Designing a nanobody against a Cronobacter DUF4265 protein

The starting design is a 123-residue nanobody (VHH) that uses all three CDR loops and part of its framework to meet a DUF4265 domain-containing protein from Cronobacter. All structures and binding changes here are computed, not measured. Numbering runs sequentially along each chain shown, without an antibody scheme.

Target sequence: MLNNSAFDSQYIKATYHLNQDDDGYELDNIPFFVYGVSKGDVLAFQKNKDEFVASSVLKNNGHSTMRMYMNVEHRKNAVIYALQLLGGFTNSAVTSPLFSLDIPPEISFAAIDRFLKEKMNEGILDYEDACLQHAGIDAERIKQCKALINIKYFNH

Starting nanobody: QVQLVESGGGLVQAGGSLRLSCAASGSSFIVLRSGWYRQAPGKERELVAAIFQNGSTRYADSVKGRFTISRDNAKNTVYLQMNSLKPEDTAVYYCNFIILDLVSPDNPAAMYWGKGTPVTVSS

Here is the predicted structure of the unmutated complex.
């Protein structure tokens, strides 16, 4: 299931990207409802009836993706601002307690993870790993988030 | 609309076990996260355990190794198996679902809370 929201964030938008060795589609948004892919990854797609389905990840591009579940909704904007100061980018619907976070490869995963763990311990949010590509992350943690790569893209 | 029905609480002696269940009823939705929070008298509500769409789980440090969260996706039901119960586990337990509503374009994901299930662990 691709990014499935009521607006454009329902689906993973992919920008088709040709490179020297591959034909694929570069993901140009922050994934919202899928696991195992991040912004910047190059995906292979196949048409399956009236669906355009990602069949594999051709190339990772070093981004990690997390999803935040706000327990204290009025703190959402402050958390987003802090994550942006740490170098993250967010995809959020205004009224939703849920948002996704893109961590570019040059940004400290450890600093962001430490901040999120602190807010989770305070009861302000929970978070989950959607796709982890940064170096130095515990192998068991990475293994757990790689379990679900089944992505659909719907043409509008 | 989504309704949550909790069951399984009660009075138990220390060292005992209880199993909580919480079913989400309704139509046309996807469960993104489900789980359990608890609130003891005079304390803040705290996360006990959560299970995410991909099956990964999260536990509070105070319950790791004693509590197990699980689910039945066909029934949209989440379970909390609580073993080796301690008096410190005495609280009202609330189930919590984050649900993507496929028919409501204004609020596609929302948080739902159960009414609460009392659990008392006597020494």

The binder's L32 and L100 rest on target F33, while its R33, F52 and I98 gather around target Y69. Binder R33 also forms a salt bridge with target D126, and binder Y37 and R58 hydrogen-bond to target N71 and the backbone of target Y127, respectively. Each round tests a binder mutation against the reference, the best design so far.

CDR2 residue N54 lies against Y35 in a target loop, so what does N54->L do? The predicted effect is negative, and the starting design remains the reference. The mutant cannot be placed reliably on the target. Leucine is similar in size to asparagine but lacks its amide, so polarity may matter here.

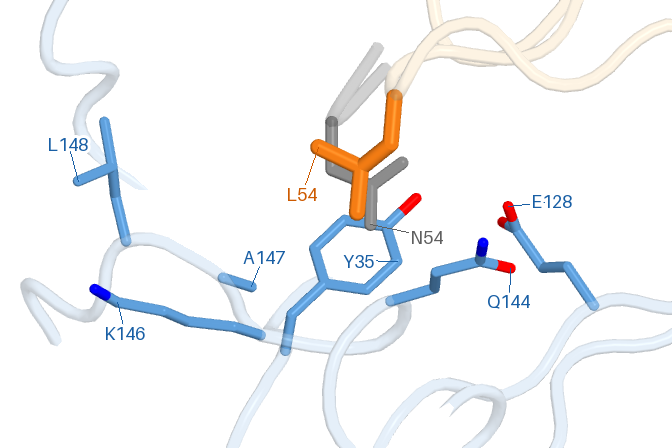
N54->L near target Y35, E128 and L148, with the old side chain gray, the new one orange and target residues blue. Only one of the repeated predictions is pictured each time, with dashes for its possible hydrogen bonds; the text follows the consensus of the predictions, so the two can differ.

How does N54->W, which replaces the same Y35 contact with a large aromatic ring, compare? It is predicted to be deleterious and is dropped. Its binding geometry is uncertain. Tryptophan can stack with tyrosine, but it may be a poor match for a space that suits a compact amide.

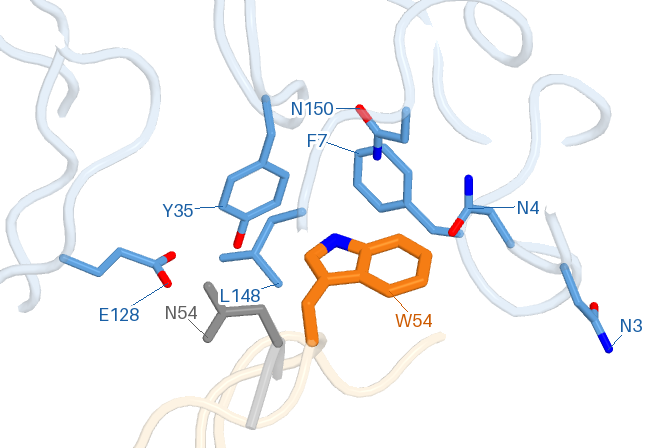
N54->W with target F7, Y35, E128 and L148.

In CDR3, M111 packs against target P97. What follows from M111->S? The mutation is predicted to be advantageous and enters the reference. Serine still touches P97, the nanobody shifts, and the backbone of binder A109 gains a hydrogen bond to target S96. A shorter side chain may let CDR3 settle more comfortably against this target loop.

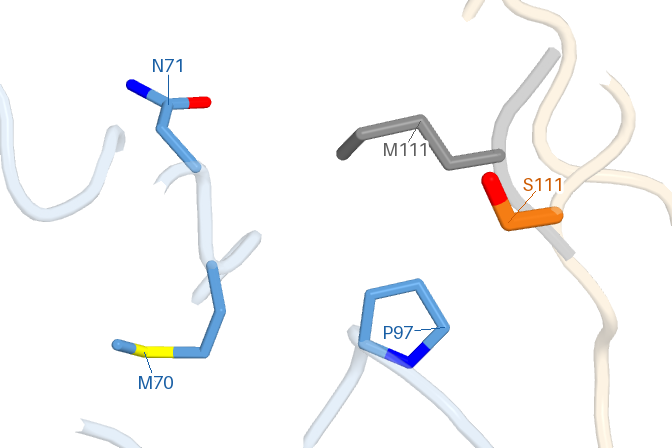
M111->S with target M70, N71 and P97.

What happens when N54, the neighbor of target Y35, is trimmed by N54->A? This is computed to be unfavorable, so asparagine stays. No dependable arrangement of the complex emerges. Since a small replacement also fares worse, excess bulk cannot be the whole explanation, and the amide itself is probably useful.

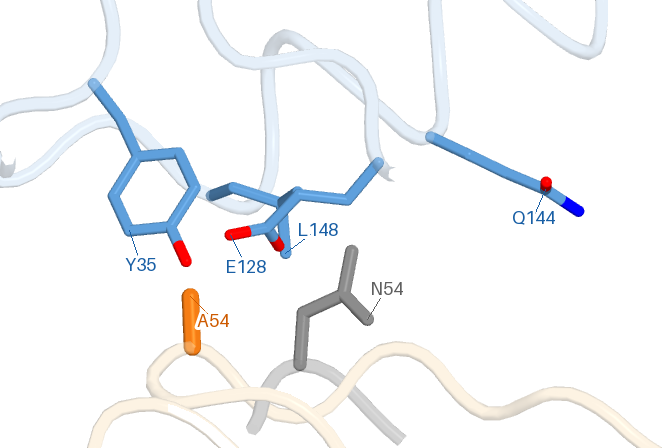
N54->A with target Y35, E128, Q144 and L148.

CDR1 residue R33 leans on Y69 in a target strand. What is the effect of R33->Y? It is predicted to destabilize the complex and is set aside. The mutant's position on the target is unclear, but losing a positive charge near the acidic target D126 is a plausible cause.

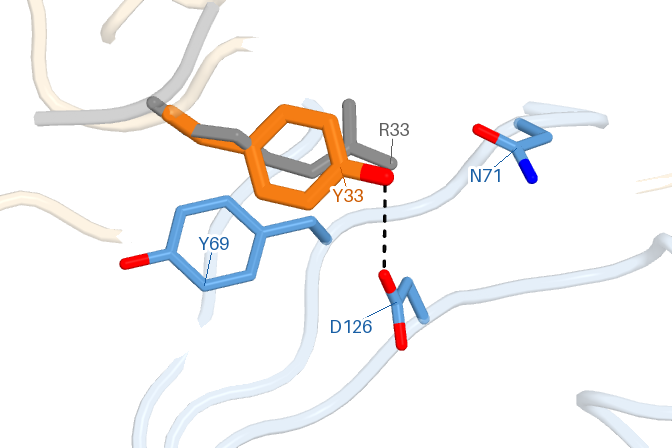
R33->Y with target Y69, N71 and D126.

S111 sits against target P97, so how does adding a methyl group with S111->T play out? The change is predicted to be damaging, and serine is retained. With no trustworthy placement, contacts cannot explain the result. Serine's advantage over both methionine and threonine suggests that space is tight.

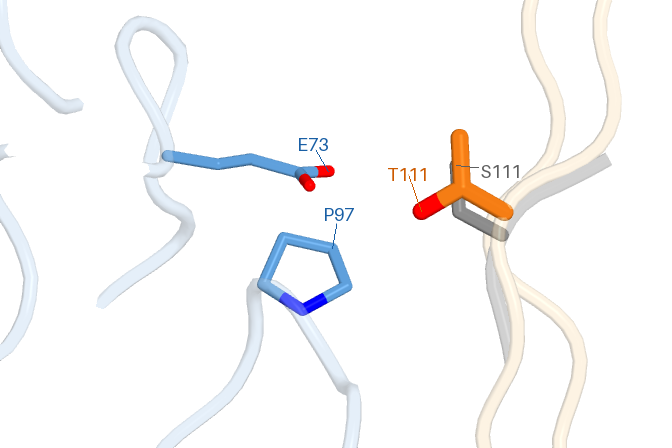
S111->T with target E73 and P97.

L32 in CDR1 packs against target F33. What does a second aromatic ring, from L32->F, do there? The predicted effect is strongly negative, and leucine stays. The model finds no convincing fit. Both side chains are hydrophobic, so the likely problem is the size and shape of the rigid ring.

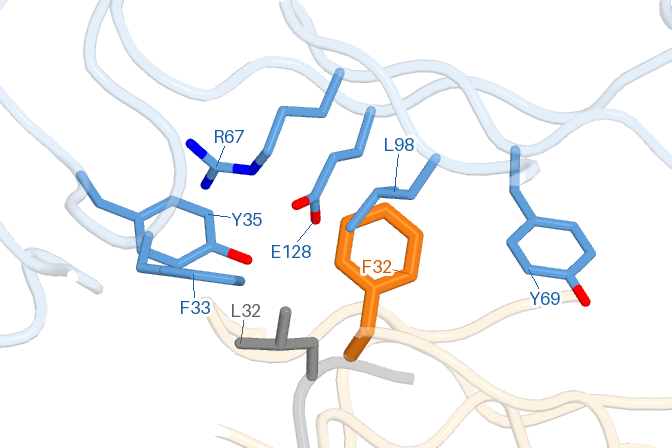
L32->F with target F33, Y35, Y69 and L98.

CDR3 residue L100 also rests on target F33, so what comes of the smaller, more polar L100->T? It is predicted to be neutral, leaving the reference unchanged. Threonine only grazes F33, while the nanobody shifts and binder N54 gains a hydrogen bond to the backbone of target Q144. Either these changes offset each other or the leucine contributes little.

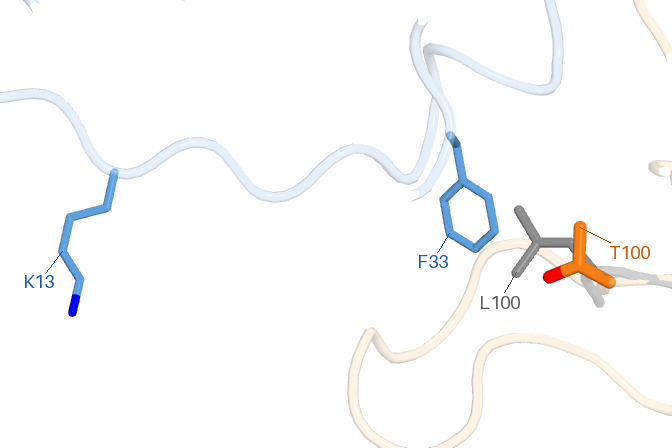
L100->T with target K13 and F33.

Q53 in CDR2 hydrogen-bonds to the backbone of target F33 and lies against target Y35. How does Q53->R fare? It is predicted to be strongly beneficial and joins S111 in the reference. Arginine keeps both interactions, although it sits near the like charge of target R67. Elsewhere, binder R33 gains packing on target D126. Binder R58 gains packing on target Y127, but loses a salt bridge to D126 and approaches the positive target R141. The hydrogen bond from binder A109 to target S96 also disappears. These mixed changes do not fully explain the gain, though arginine's reach and charge may help seat CDR2.

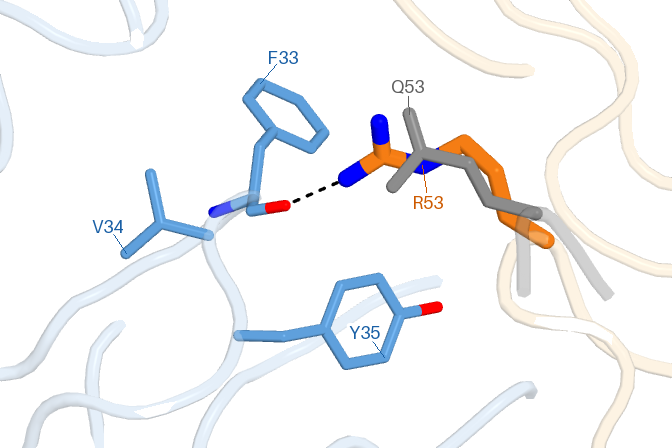
Q53->R with target F33, V34 and Y35.

N54 now both packs on target Y35 and hydrogen-bonds to it through its own backbone. What does the small, polar N54->S do? It is computed to be highly unfavorable and is discarded. Serine touches target Y35 and L148 and hydrogen-bonds to target E128, but the backbone bond to Y35 is gone. Polarity alone seems insufficient, and asparagine may support a local loop shape that none of its replacements does.

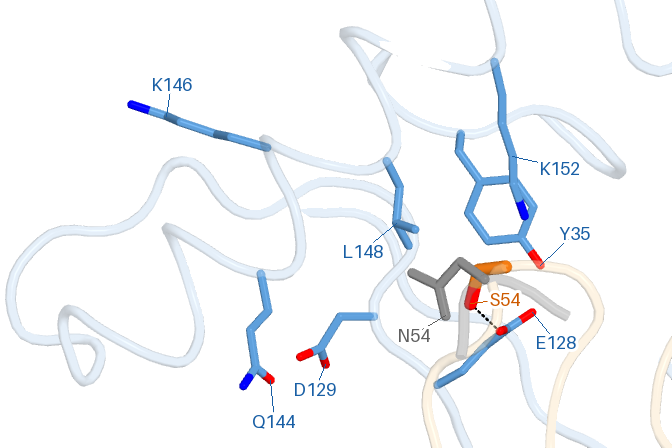
N54->S with target Y35, E128 and L148.

R53 reaches the backbone of target F33 and the ring of target Y35, near target R67. What results from R53->S? The mutation is predicted to destabilize the complex severely, so arginine remains. No reliable binding arrangement is found. Serine removes any repulsion from R67, but is probably too short to make the contacts that glutamine and arginine share.

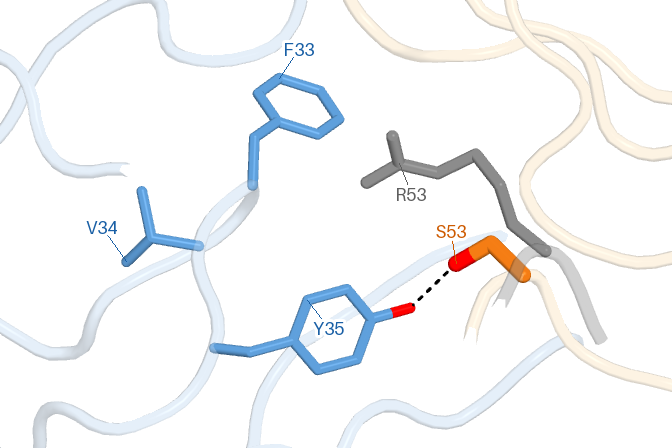
R53->S with target F33, V34 and Y35.

CDR3 residue D106 has no lasting contact with the target, so what does removing its charge with D106->N do? It is predicted to be tolerated, with no real change, and is not carried forward. Asparagine likewise makes no consistent contact, which probably explains why the charge matters little.

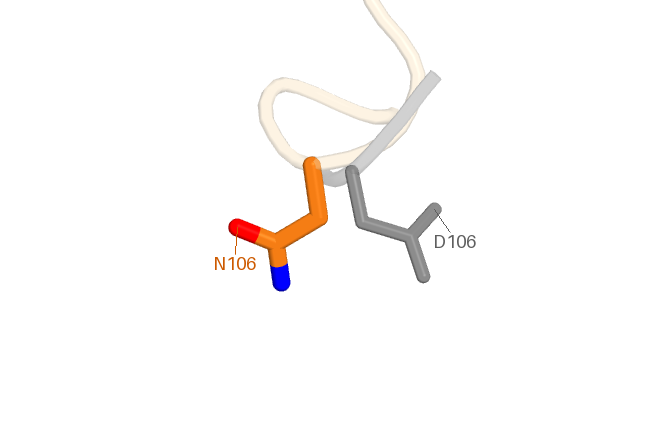
D106->N, with no target residue near enough to be drawn.

A109 in CDR3 brushes target S96 and P97. What is the outcome of A109->V? It is predicted to stabilize the complex and is added to the reference. Valine packs against target F33 and P97. Its two extra methyl groups probably fill nonpolar space that alanine leaves open.

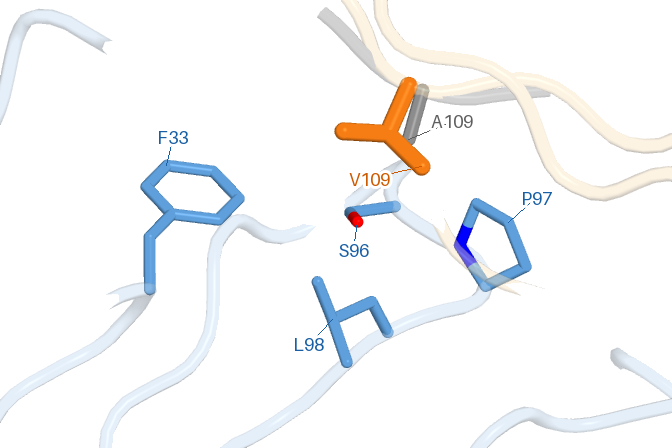
A109->V with target F33, S96, P97 and L98.

L100 now lies against target I12, so how does introducing a charge with L100->R turn out? The predicted effect is negligible, and the reference keeps leucine. Arginine packs on target F33 instead. With threonine also tolerated, this position appears to place few demands on size or polarity.

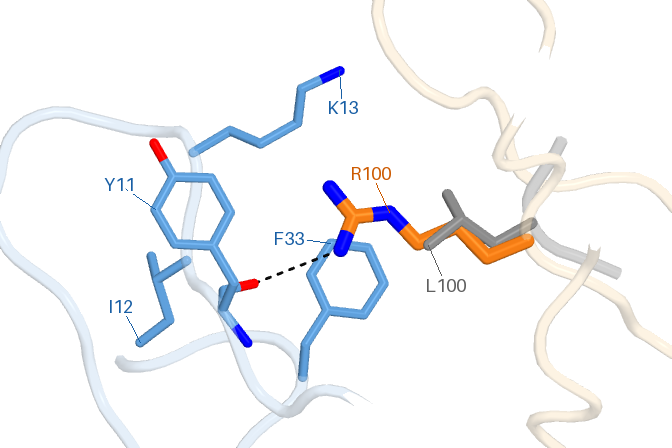
L100->R with target I12, K13 and F33.

V109 sits against target F33 and P97. What does enlarging it with V109->Y do? This is predicted to be deleterious, so valine is kept. Tyrosine spreads across target F32, F33, A93, S96, P97 and L98, but binder L32 loses its contact with target Y69. The ring may gain local contact at the expense of the fit nearby.

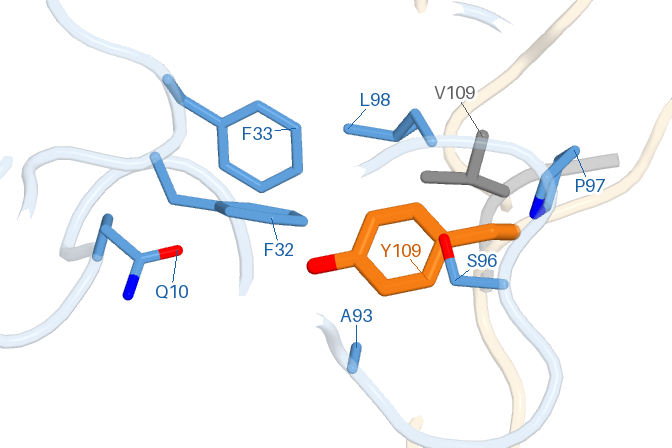
V109->Y with target F32, F33, S96, P97 and L98.

T57 in CDR2 makes no persistent contact with the target, so what comes of T57->S? It is predicted to be neutral and is not adopted. Serine also stays clear of the target, although binder A50 gains a contact with target D126. The missing methyl group seems to matter little.

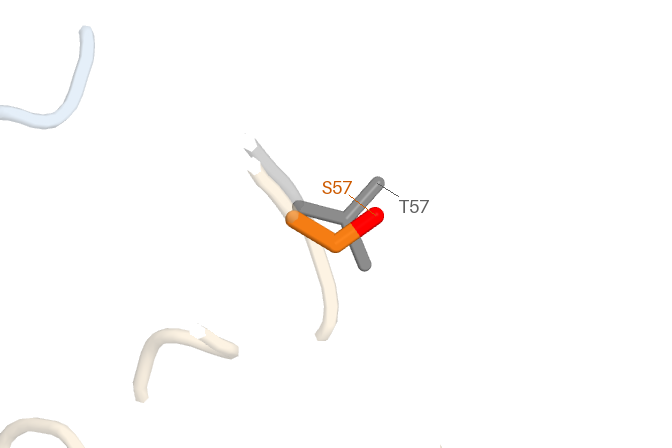
T57->S, with no target residue near enough to be drawn.

The best design overall combines M111->S, Q53->R and A109->V. It is predicted to bind far better than the start, and its interface is modelled with confidence.

Final nanobody: QVQLVESGGGLVQAGGSLRLSCAASGSSFIVLRSGWYRQAPGKERELVAAIFRNGSTRYADSVKGRFTISRDNAKNTVYLQMNSLKPEDTAVYYCNFIILDLVSPDNPVASYWGKGTPVTVSS

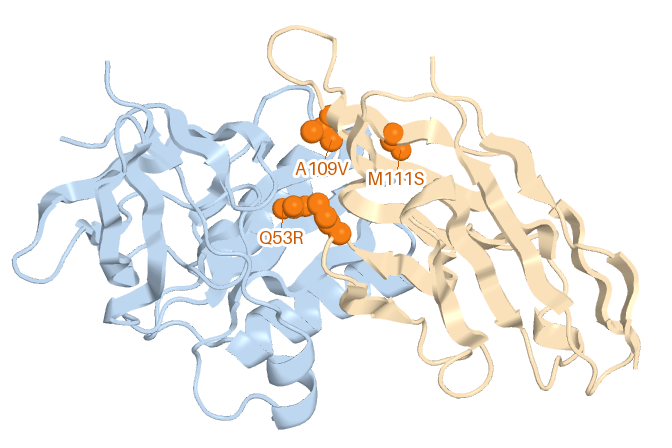
The final complex, with the target pale blue, the binder pale orange and side chains that differ from the start as orange spheres.

Against this target, the predictions favor well-fitted hydrophobic side chains around its F33, Y69 and P97: leucine at binder position 32 and valine at 109, with a small serine at 111. They favor arginine at binder position 53, which in the final model lies on target I12 and Y35, bonds to the F33 backbone and forms a salt bridge with target D8. Next to it, asparagine at 54 outperforms every replacement tried. Binder R33 is worth keeping, and it pairs with target D126 while contacting target Y69 and N71.

The binder's Y37, F52, R58 and I98 also carry the modelled interface, and its R58 and D61 form salt bridges with target D129 and K117, respectively, though none of these is tested by mutation. Binder positions 57, 100 and 106 accept the changes tried without predicted gain. The predictions argue against the aromatic replacements tried at 32, 33, 54 and 109, a short side chain at 53, and anything bulkier than serine at 111.